# Side-chain replacements in a minibinder against a DUF4296 domain-containing protein

The binder covered a largely helical surface on a DUF4296 domain-containing protein from unclassified Bacteroidota, where aliphatic and aromatic side chains lay among charged ones. Every structure and binding outcome described here came from computation, with no experimental measurement behind it.

Target sequence: MRKYLYLSIILLLFACAPEKPKAPADALTQQQMSDVLADMHLADVISSGKMGTDSANQAAVNYREVIYKKHNTNHQQFTESFNFYKEHPILMDSIYAEVITKLSNKETEYRGK

Starting binder, 70 residues: MKKKIKRLLKKLSKRIKKNFKKILKIYKIGKKNKNSKTFELFEELAEELKKNGNEFALELAKAIYKRLKK

The two are predicted to dock like this:
Amino acid sequence: MRKYLYLSIILLLFACAPEKPKAPADALTQQQMSDVLADMHLADVISSGKMGTDSANQAAVNYREVIYKKHNTNHQQFTESFNFYKEHPILMDSIYAEVITKLSNKETEYRGK
Amino acid sequence: MKKKIKRLLKKLSKRIKKNFKKILKIYKIGKKNKNSKTFELFEELAEELKKNGNEFALELAKAIYKRLKK
């Protein structure tokens, strides 16, 4: 009887062999990561536009808190999510494909008449 | 104002695409063949990313480097 139980467990382990790792339950989804990162990259470039001032550095710190709030997250949750995705480069590539798309959509909005 | 933002967005999209494409390419090479050339490519990329102030790309590159080096 116990041998069939162990056989079941072994089969379960084979069935759970992950090809696609899953983010932790509390992590931002790939879409949420893309939204936050798009805002972060845009804000970084705007605030650090080679001004070389202390105002630019302070603005960089302040805008991150604004972005976290905008997306209903915080520094800890974002950092934990980023640390997960950076260990999974294929997932990070998908996230950044979406970031590029979101930035391109913003460009199209400004193309307007 | 709108024209300046538009050019900024275009430059940003191209830079992000280029940097992350390069990181992923070196990761795929390193996954197959862990050798001194692969680590040299990562070190060169990390220096470039530091110089450009690309925090997120640098963190990804450092994570991949650590993982390949063991």

In the starting model, binder helix 1 ran from target Tyr110 past Leu42 and Tyr96 to Pro89. Binder helix 3 covered target Leu37, Met40, Phe78 and Phe82 and reached Lys86 and Glu87. Each round made replacements in the baseline, meaning the best binder up to that point.

## Round 1: Positions 16 and 59

Isoleucine 16 to methionine and glutamate 59 to tryptophan were tried together, and predicted binding went down sharply. In the baseline, Ile16 on helix 1 lay against target His41, Tyr96 and Ile100, while Glu59 on helix 3 touched target Phe82 and formed a salt bridge with Lys86.

The variant could not be placed reliably, so its contacts were unknown. Tryptophan could not have kept the salt bridge, but that cost could not be separated from the effect of a more flexible methionine. Neither replacement was kept.

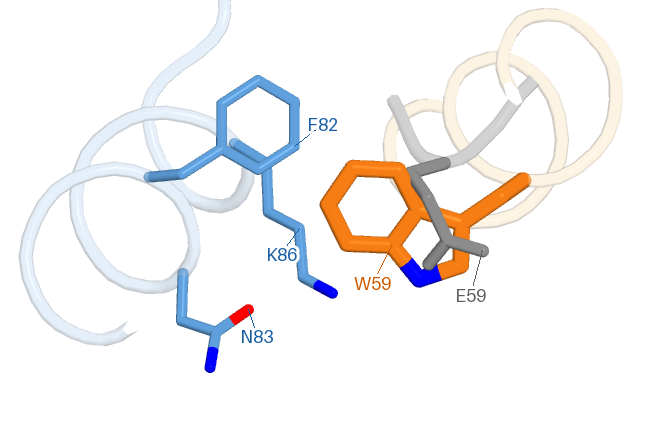
Glutamate 59 to tryptophan, overlaid on the earlier pose, with the old side chain gray, the new one orange, and target Phe82, Asn83 and Lys86 blue. In every panel, a dashed line is a polar contact in that particular model; the text follows the consensus of the predictions, so the two can differ.

## Round 2: Position 20

The phenylalanine 20 to lysine mutant looked, frankly, like a large step backward in predicted binding. Phe20 on helix 1 had rested against target Tyr96, and the lysine variant gave no trustworthy arrangement of the complex. A charged amine was probably a poor substitute for a nonpolar ring beside that tyrosine. The baseline stood.

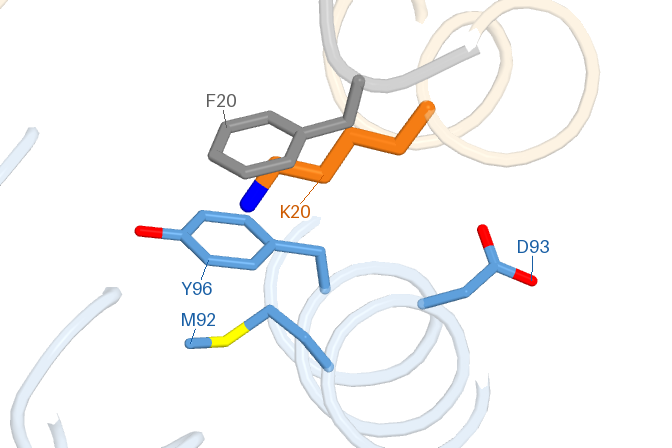
Phenylalanine 20 to lysine, superimposed on the earlier pose beside target Met92, Asp93 and Tyr96.

## Round 3: Positions 6, 27 and 56

Once lysine 6 to tryptophan, tyrosine 27 to arginine and phenylalanine 56 to leucine were made, the modelled interaction was severely undermined. On helix 1, Lys6 had touched target Glu107 and Tyr27 had covered target Pro89. Phe56 on helix 3 had occupied a pocket formed by target Leu37, Met40, His41, Phe78 and Phe82.

The variant's position was uncertain. Leucine may have underfilled the pocket, and arginine may have suited the proline less than a ring did, but no single cause was isolated. All three were dropped.

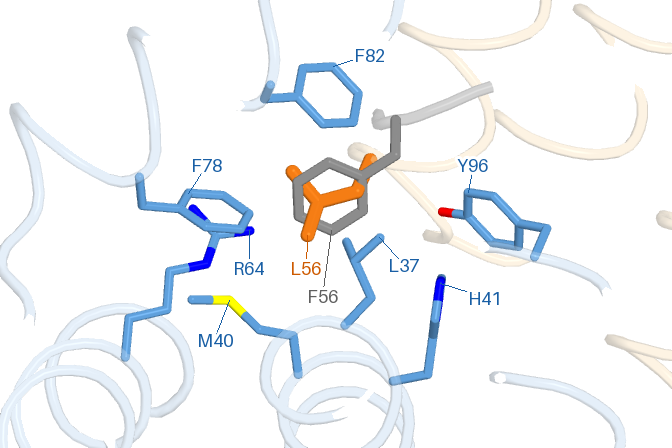
Phenylalanine 56 to leucine among target Leu37, Met40, His41, Phe78 and Phe82.

## Round 4: Position 56

The phenylalanine 56 to tryptophan variant was compared with the baseline, and its predicted binding was judged worse. No dependable model showed where the tryptophan went. It retained aromatic character, so the loss suggested that the pocket around target Met40 and Phe78 was sensitive to size and shape, with too little room for an indole. Phe56 stayed.

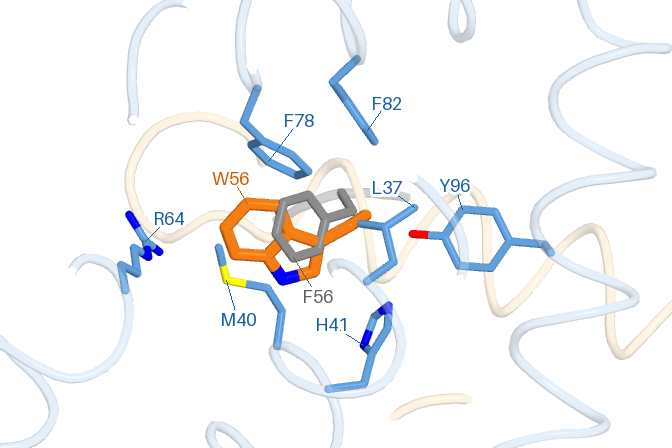
Phenylalanine 56 to tryptophan, with target Leu37, Met40, His41, Phe78 and Phe82 around it.

## Round 5: Positions 8, 59 and 63

With leucine 8 to lysine, glutamate 59 to histidine and alanine 63 to arginine, the binder's predicted hold loosened greatly. Leu8 on helix 1 had met target Val45, and both Glu59 and Ala63 on helix 3 had contacted target Lys86.

No clear binding geometry emerged. Removing an acid and adding a base near that lysine could have turned attraction into repulsion, while binder Lys8 brought charge to a nonpolar contact. The set was discarded.

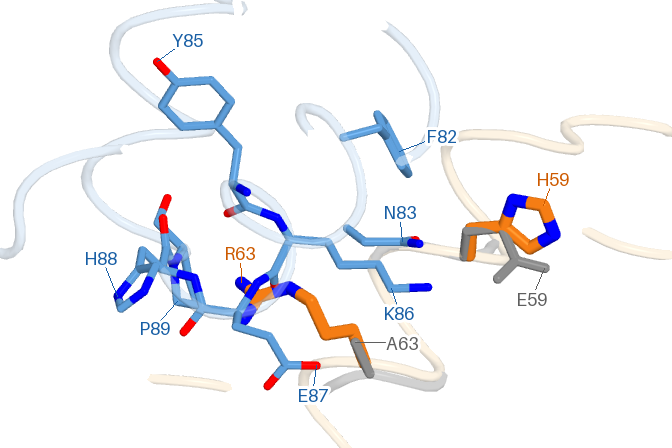
Alanine 63 to arginine and glutamate 59 to histidine, overlaid on the earlier pose near target Phe82, Lys86 and Glu87.

## Round 6: Position 57

For alanine 57 to leucine, computed binding went up. Ala57 on helix 3 had made no consistent contact with the target, whereas leucine reached target Tyr96. Binder Phe20 also picked up target Met92 and Asp93, and binder Phe56 picked up Arg64.

As the only replacement, leucine could take the credit. It probably filled unused space beside the tyrosine ring and helped its neighbours settle. Leu57 entered the baseline.

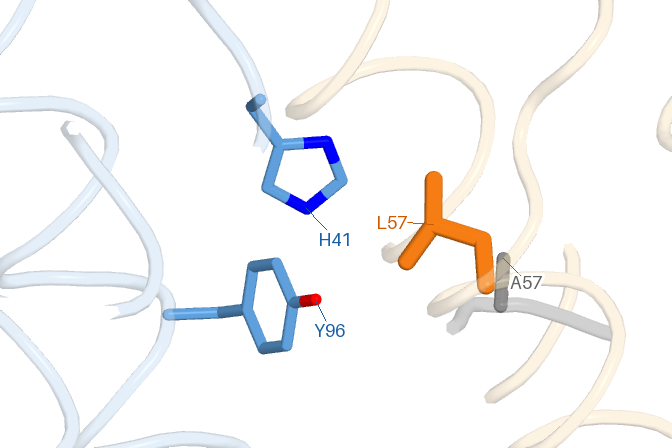
Alanine 57 to leucine beside target His41 and Tyr96.

## Round 7: Positions 2, 5 and 60

The mutant combining lysine 2 to leucine, isoleucine 5 to phenylalanine and leucine 60 to aspartate looked like a major setback in the predictions. On helix 1, Lys2 had only grazed target Arg111, and Ile5 had leaned on target Tyr110. Leu60 on helix 3 had sat against target Lys86 and Met92.

The complex was too uncertain to yield new contacts. Burying a carboxylate against methionine was a plausible penalty, although the other replacements may have contributed. None was carried forward.

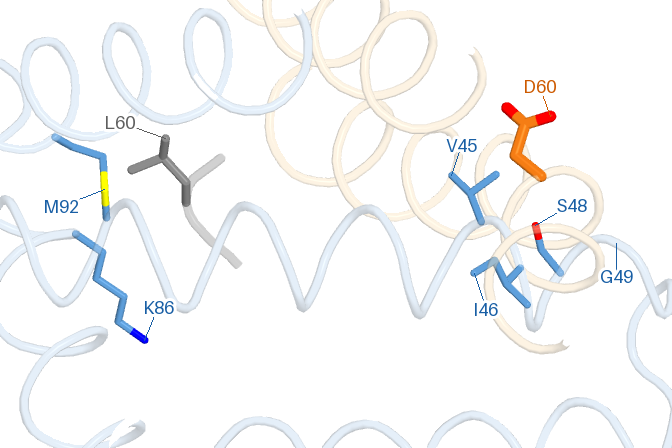
Leucine 60 to aspartate, laid onto the earlier pose, with target residues including Lys86 and Met92.

## Round 8: Positions 20 and 24

After phenylalanine 20 to methionine and leucine 24 to methionine were made on helix 1, the predicted interaction was strengthened. Met20 kept target Asp93 and Tyr96 but gave up Met92. Met24 reached target Pro89 and Ile90 as well as Asp93, the leucine's only partner in the baseline. Elsewhere, binder Lys6 gained target Arg111, and binder Ser13 gained Leu103.

Flexible, unbranched nonpolar chains may have followed this surface more closely, though their separate contributions were unknown. Both joined the baseline.

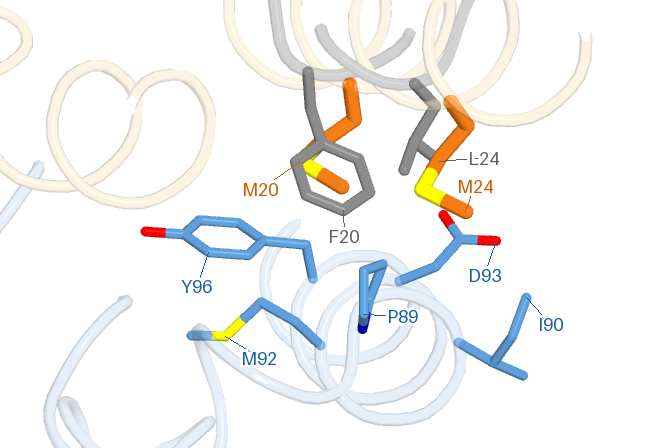
Phenylalanine 20 to methionine and leucine 24 to methionine, facing target Pro89, Ile90, Met92, Asp93 and Tyr96.

## Round 9: Positions 4, 12 and 43

The variant with lysine 4 to isoleucine, leucine 12 to lysine and glutamate 43 to aspartate was judged about equivalent to the baseline in computed binding. Binder positions 4 (helix 1) and 43 (helix 2) had no stable target partner before or after.

Leu12 on helix 1 had contacted target His41, Leu42, Val45 and Leu103. Lysine retained His41 and Val45 and formed a salt bridge with target Asp44, which perhaps offset the lost packing. Contacts also shifted at binder Leu8, Leu9 and Phe56. The baseline was retained.

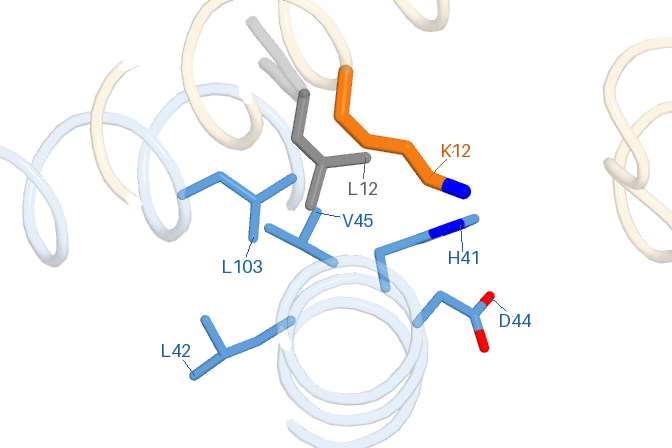
Leucine 12 to lysine among target His41, Leu42, Asp44, Val45 and Leu103.

## Round 10: Positions 4 and 13

With lysine 4 to isoleucine and serine 13 to isoleucine, both on helix 1, the modelled hold was essentially unchanged. Position 4 again found no lasting partner. Ile13 kept the serine's contact with target Leu103 and added Ser104, while binder Leu9 also reached Leu103. The extra contact brought no evident benefit, and neither replacement was adopted.

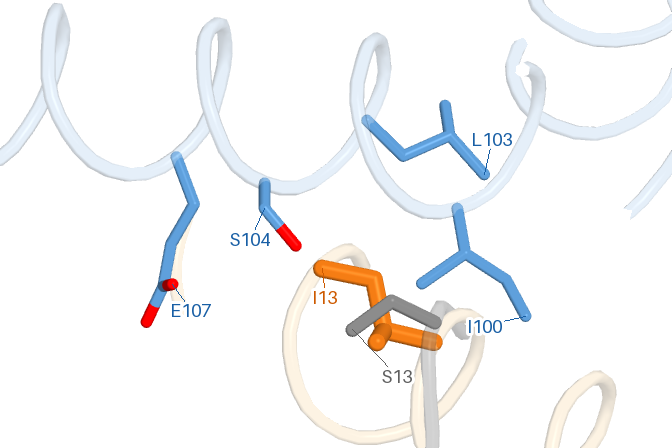
Serine 13 to isoleucine near target Ile100, Leu103, Ser104 and Glu107.

## Round 11: Positions 16, 27 and 60

For isoleucine 16 to leucine, tyrosine 27 to phenylalanine and leucine 60 to isoleucine, predicted binding stayed roughly put. Leu16 kept target His41 and Ile100 but lost Tyr96, and Phe27 still covered target Pro89. Ile60 kept target Met92 and traded Lys86 for Phe82 and Tyr96. Binder Lys6 and Ser13 lost target Glu107 and Leu103, respectively.

These sites seemed to tolerate modest changes of shape when size and nonpolar surface were conserved. The baseline did not change.

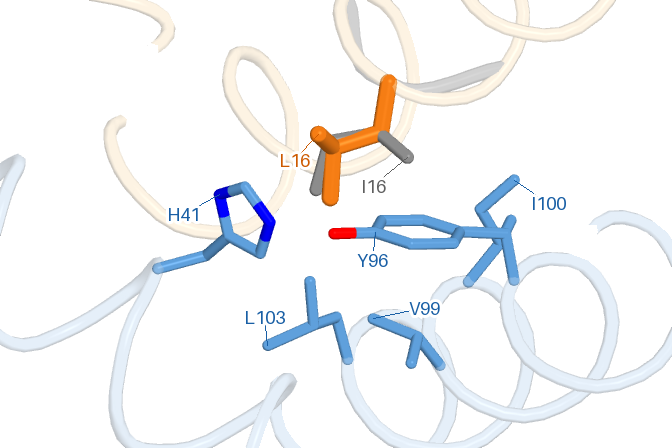
Isoleucine 16 to leucine beside target His41, Tyr96 and Ile100.

## Round 12: Positions 6, 54 and 63

The mutant carrying lysine 6 to tryptophan, asparagine 54 to glutamine and alanine 63 to glutamate looked like an improvement in predicted binding. Trp6 kept target Glu107 and Arg111 and added Tyr110. In a binder loop, Gln54 brushed target His41, where asparagine had made no regular contact. Glu63 stayed against target Lys86 and also met Glu87, bringing like charges close.

Binder Tyr27 gained target Ile90, although binder Arg67 lost its hydrogen bond to the Glu87 backbone and binder Lys10 neared the similarly charged Arg111. The broad indole surface may have outweighed these costs, but its effect was not isolated. Its presence here did suggest that round 3 had suffered from the other replacements. All three were carried forward.

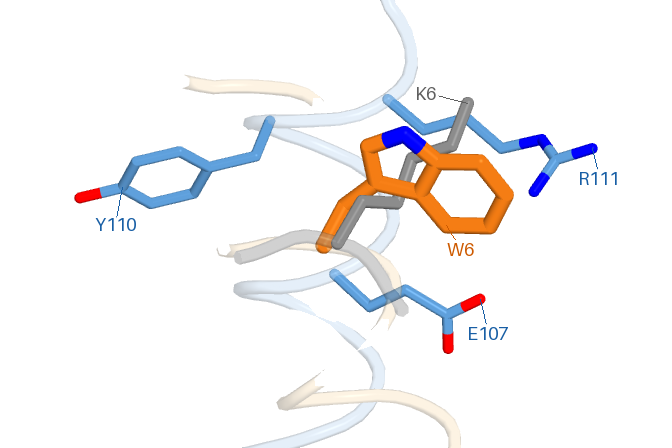
Lysine 6 to tryptophan alongside target Glu107, Tyr110 and Arg111.

## Round 13: Positions 15, 54 and 67

Once arginine 15 to lysine, glutamine 54 to glutamate and arginine 67 to tyrosine were made, the computed interaction was preserved at about the baseline level. Position 15 on helix 1 remained without a regular partner, and position 54 still only skimmed target His41.

Arg67 on helix 3 had formed a salt bridge with target Glu87, whereas tyrosine made no persistent contact. That bridge may have contributed little, as is common for ion pairs exposed to water. The replacements were set aside.

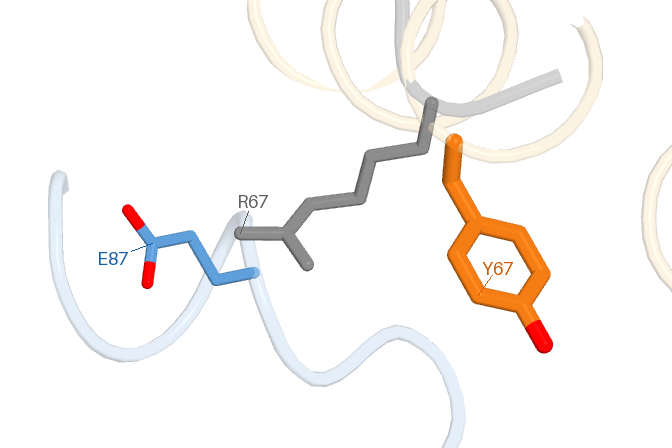
Arginine 67 to tyrosine, shown with target Glu87.

## Round 14: Positions 9 and 20

The variant with leucine 9 to glutamate and methionine 20 to isoleucine was assessed against the baseline, and its predicted binding was worse. Leu9 on helix 1 had nestled among target Leu42, Lys106, Glu107 and Tyr110, of which glutamate kept only Leu42 and Lys106. Ile20 retained target Tyr96 but lost Asp93.

Binder Trp6 and Tyr27 also shed contacts, and new hydrogen bonds from binder Ser13 to target Ser104 and the Ile100 backbone did not compensate. Charge at position 9, branching at position 20, or both could have been responsible. Neither was kept.

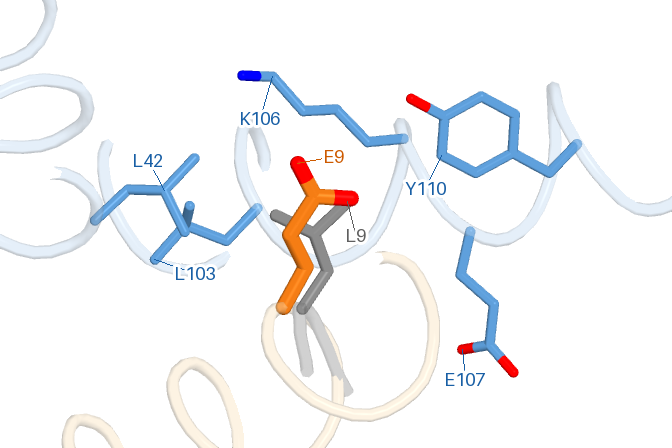
Leucine 9 to glutamate among target Leu42, Lys106, Glu107 and Tyr110.

## Round 15: Positions 8 and 9

With leucine 8 to phenylalanine and leucine 9 to glutamine, the binder's expected hold loosened. Leu8 had touched target Val45 and Met51, but phenylalanine engaged neither. Gln9, like glutamate before it, lost target Glu107 and Tyr110. Binder Ile5 and Trp6 lost packing too, although the Ser13 hydrogen bonds reappeared and binder Lys10 paired with target Glu107.

The similar pattern with a neutral amide pointed to polarity at position 9 as a problem, though both tests included a second replacement. Both leucines stayed.

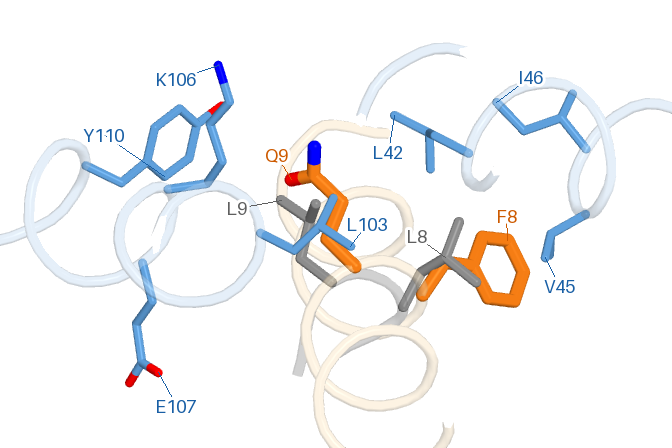
Leucine 9 to glutamine and leucine 8 to phenylalanine near target Leu42, Val45, Lys106, Glu107 and Tyr110.

## Round 16: Position 27

For tyrosine 27 to tryptophan, predicted binding stayed about level. Either ring on helix 1 lay against target Pro89 and Ile90, so the larger one apparently found nothing further to cover. Tyr27 was retained.

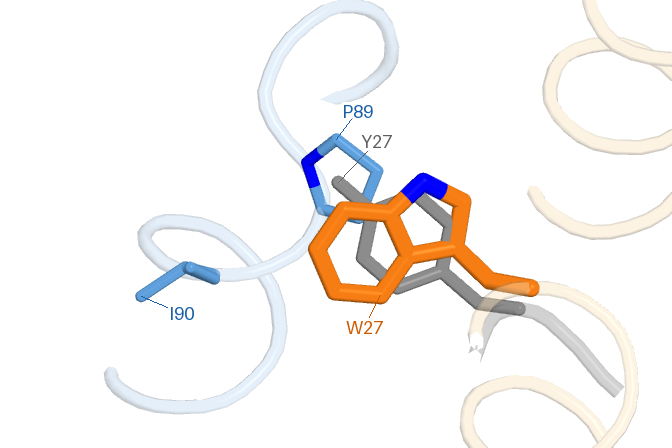
Tyrosine 27 to tryptophan beside target Pro89 and Ile90.

## The resulting design

The round 12 baseline was the best overall, with a confidently modelled interface and far better predicted binding than the start. It carried Leu57 from round 6, Met20 and Met24 from round 8, and Trp6, Gln54 and Glu63 from round 12.

Final sequence: MKKKIWRLLKKLSKRIKKNMKKIMKIYKIGKKNKNSKTFELFEELAEELKKNGQEFLLELAKEIYKRLKK

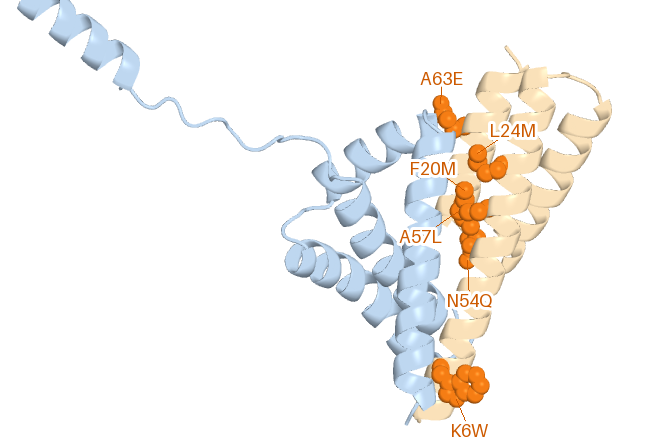
The whole final complex, with the target pale blue, the binder pale orange, and side chains that differ from the start as orange spheres.

## What the target wanted from a binder

On binder helix 3, the predictions favored phenylalanine at 56 for the pocket around target Met40 and Phe78, leucine at 57 against target Tyr96, and leucine or isoleucine at 60 against target Met92. Glutamates at 59 and 63 appeared to suit target Lys86, although neither position was tested alone.

On helix 1, they favored a mostly nonpolar face: leucines at 8 and 9 by target Val45 and Leu42, a branched aliphatic residue at 16, the methionine pair at 20 and 24, and an aromatic ring at 27 over target Pro89. Tryptophan at 6, beside target Tyr110, belonged to a favored combination. Binder positions 4, 13, 15, 43 and 67 tolerated the replacements tried, as did position 12, where lysine could reach target Asp44.

The predictions most directly disfavored lysine at binder position 20 and tryptophan at 56. Combined replacements also argued, less firmly, against leucine at 56, polar residues at 9, aspartate at 60 and added positive charge near target Lys86.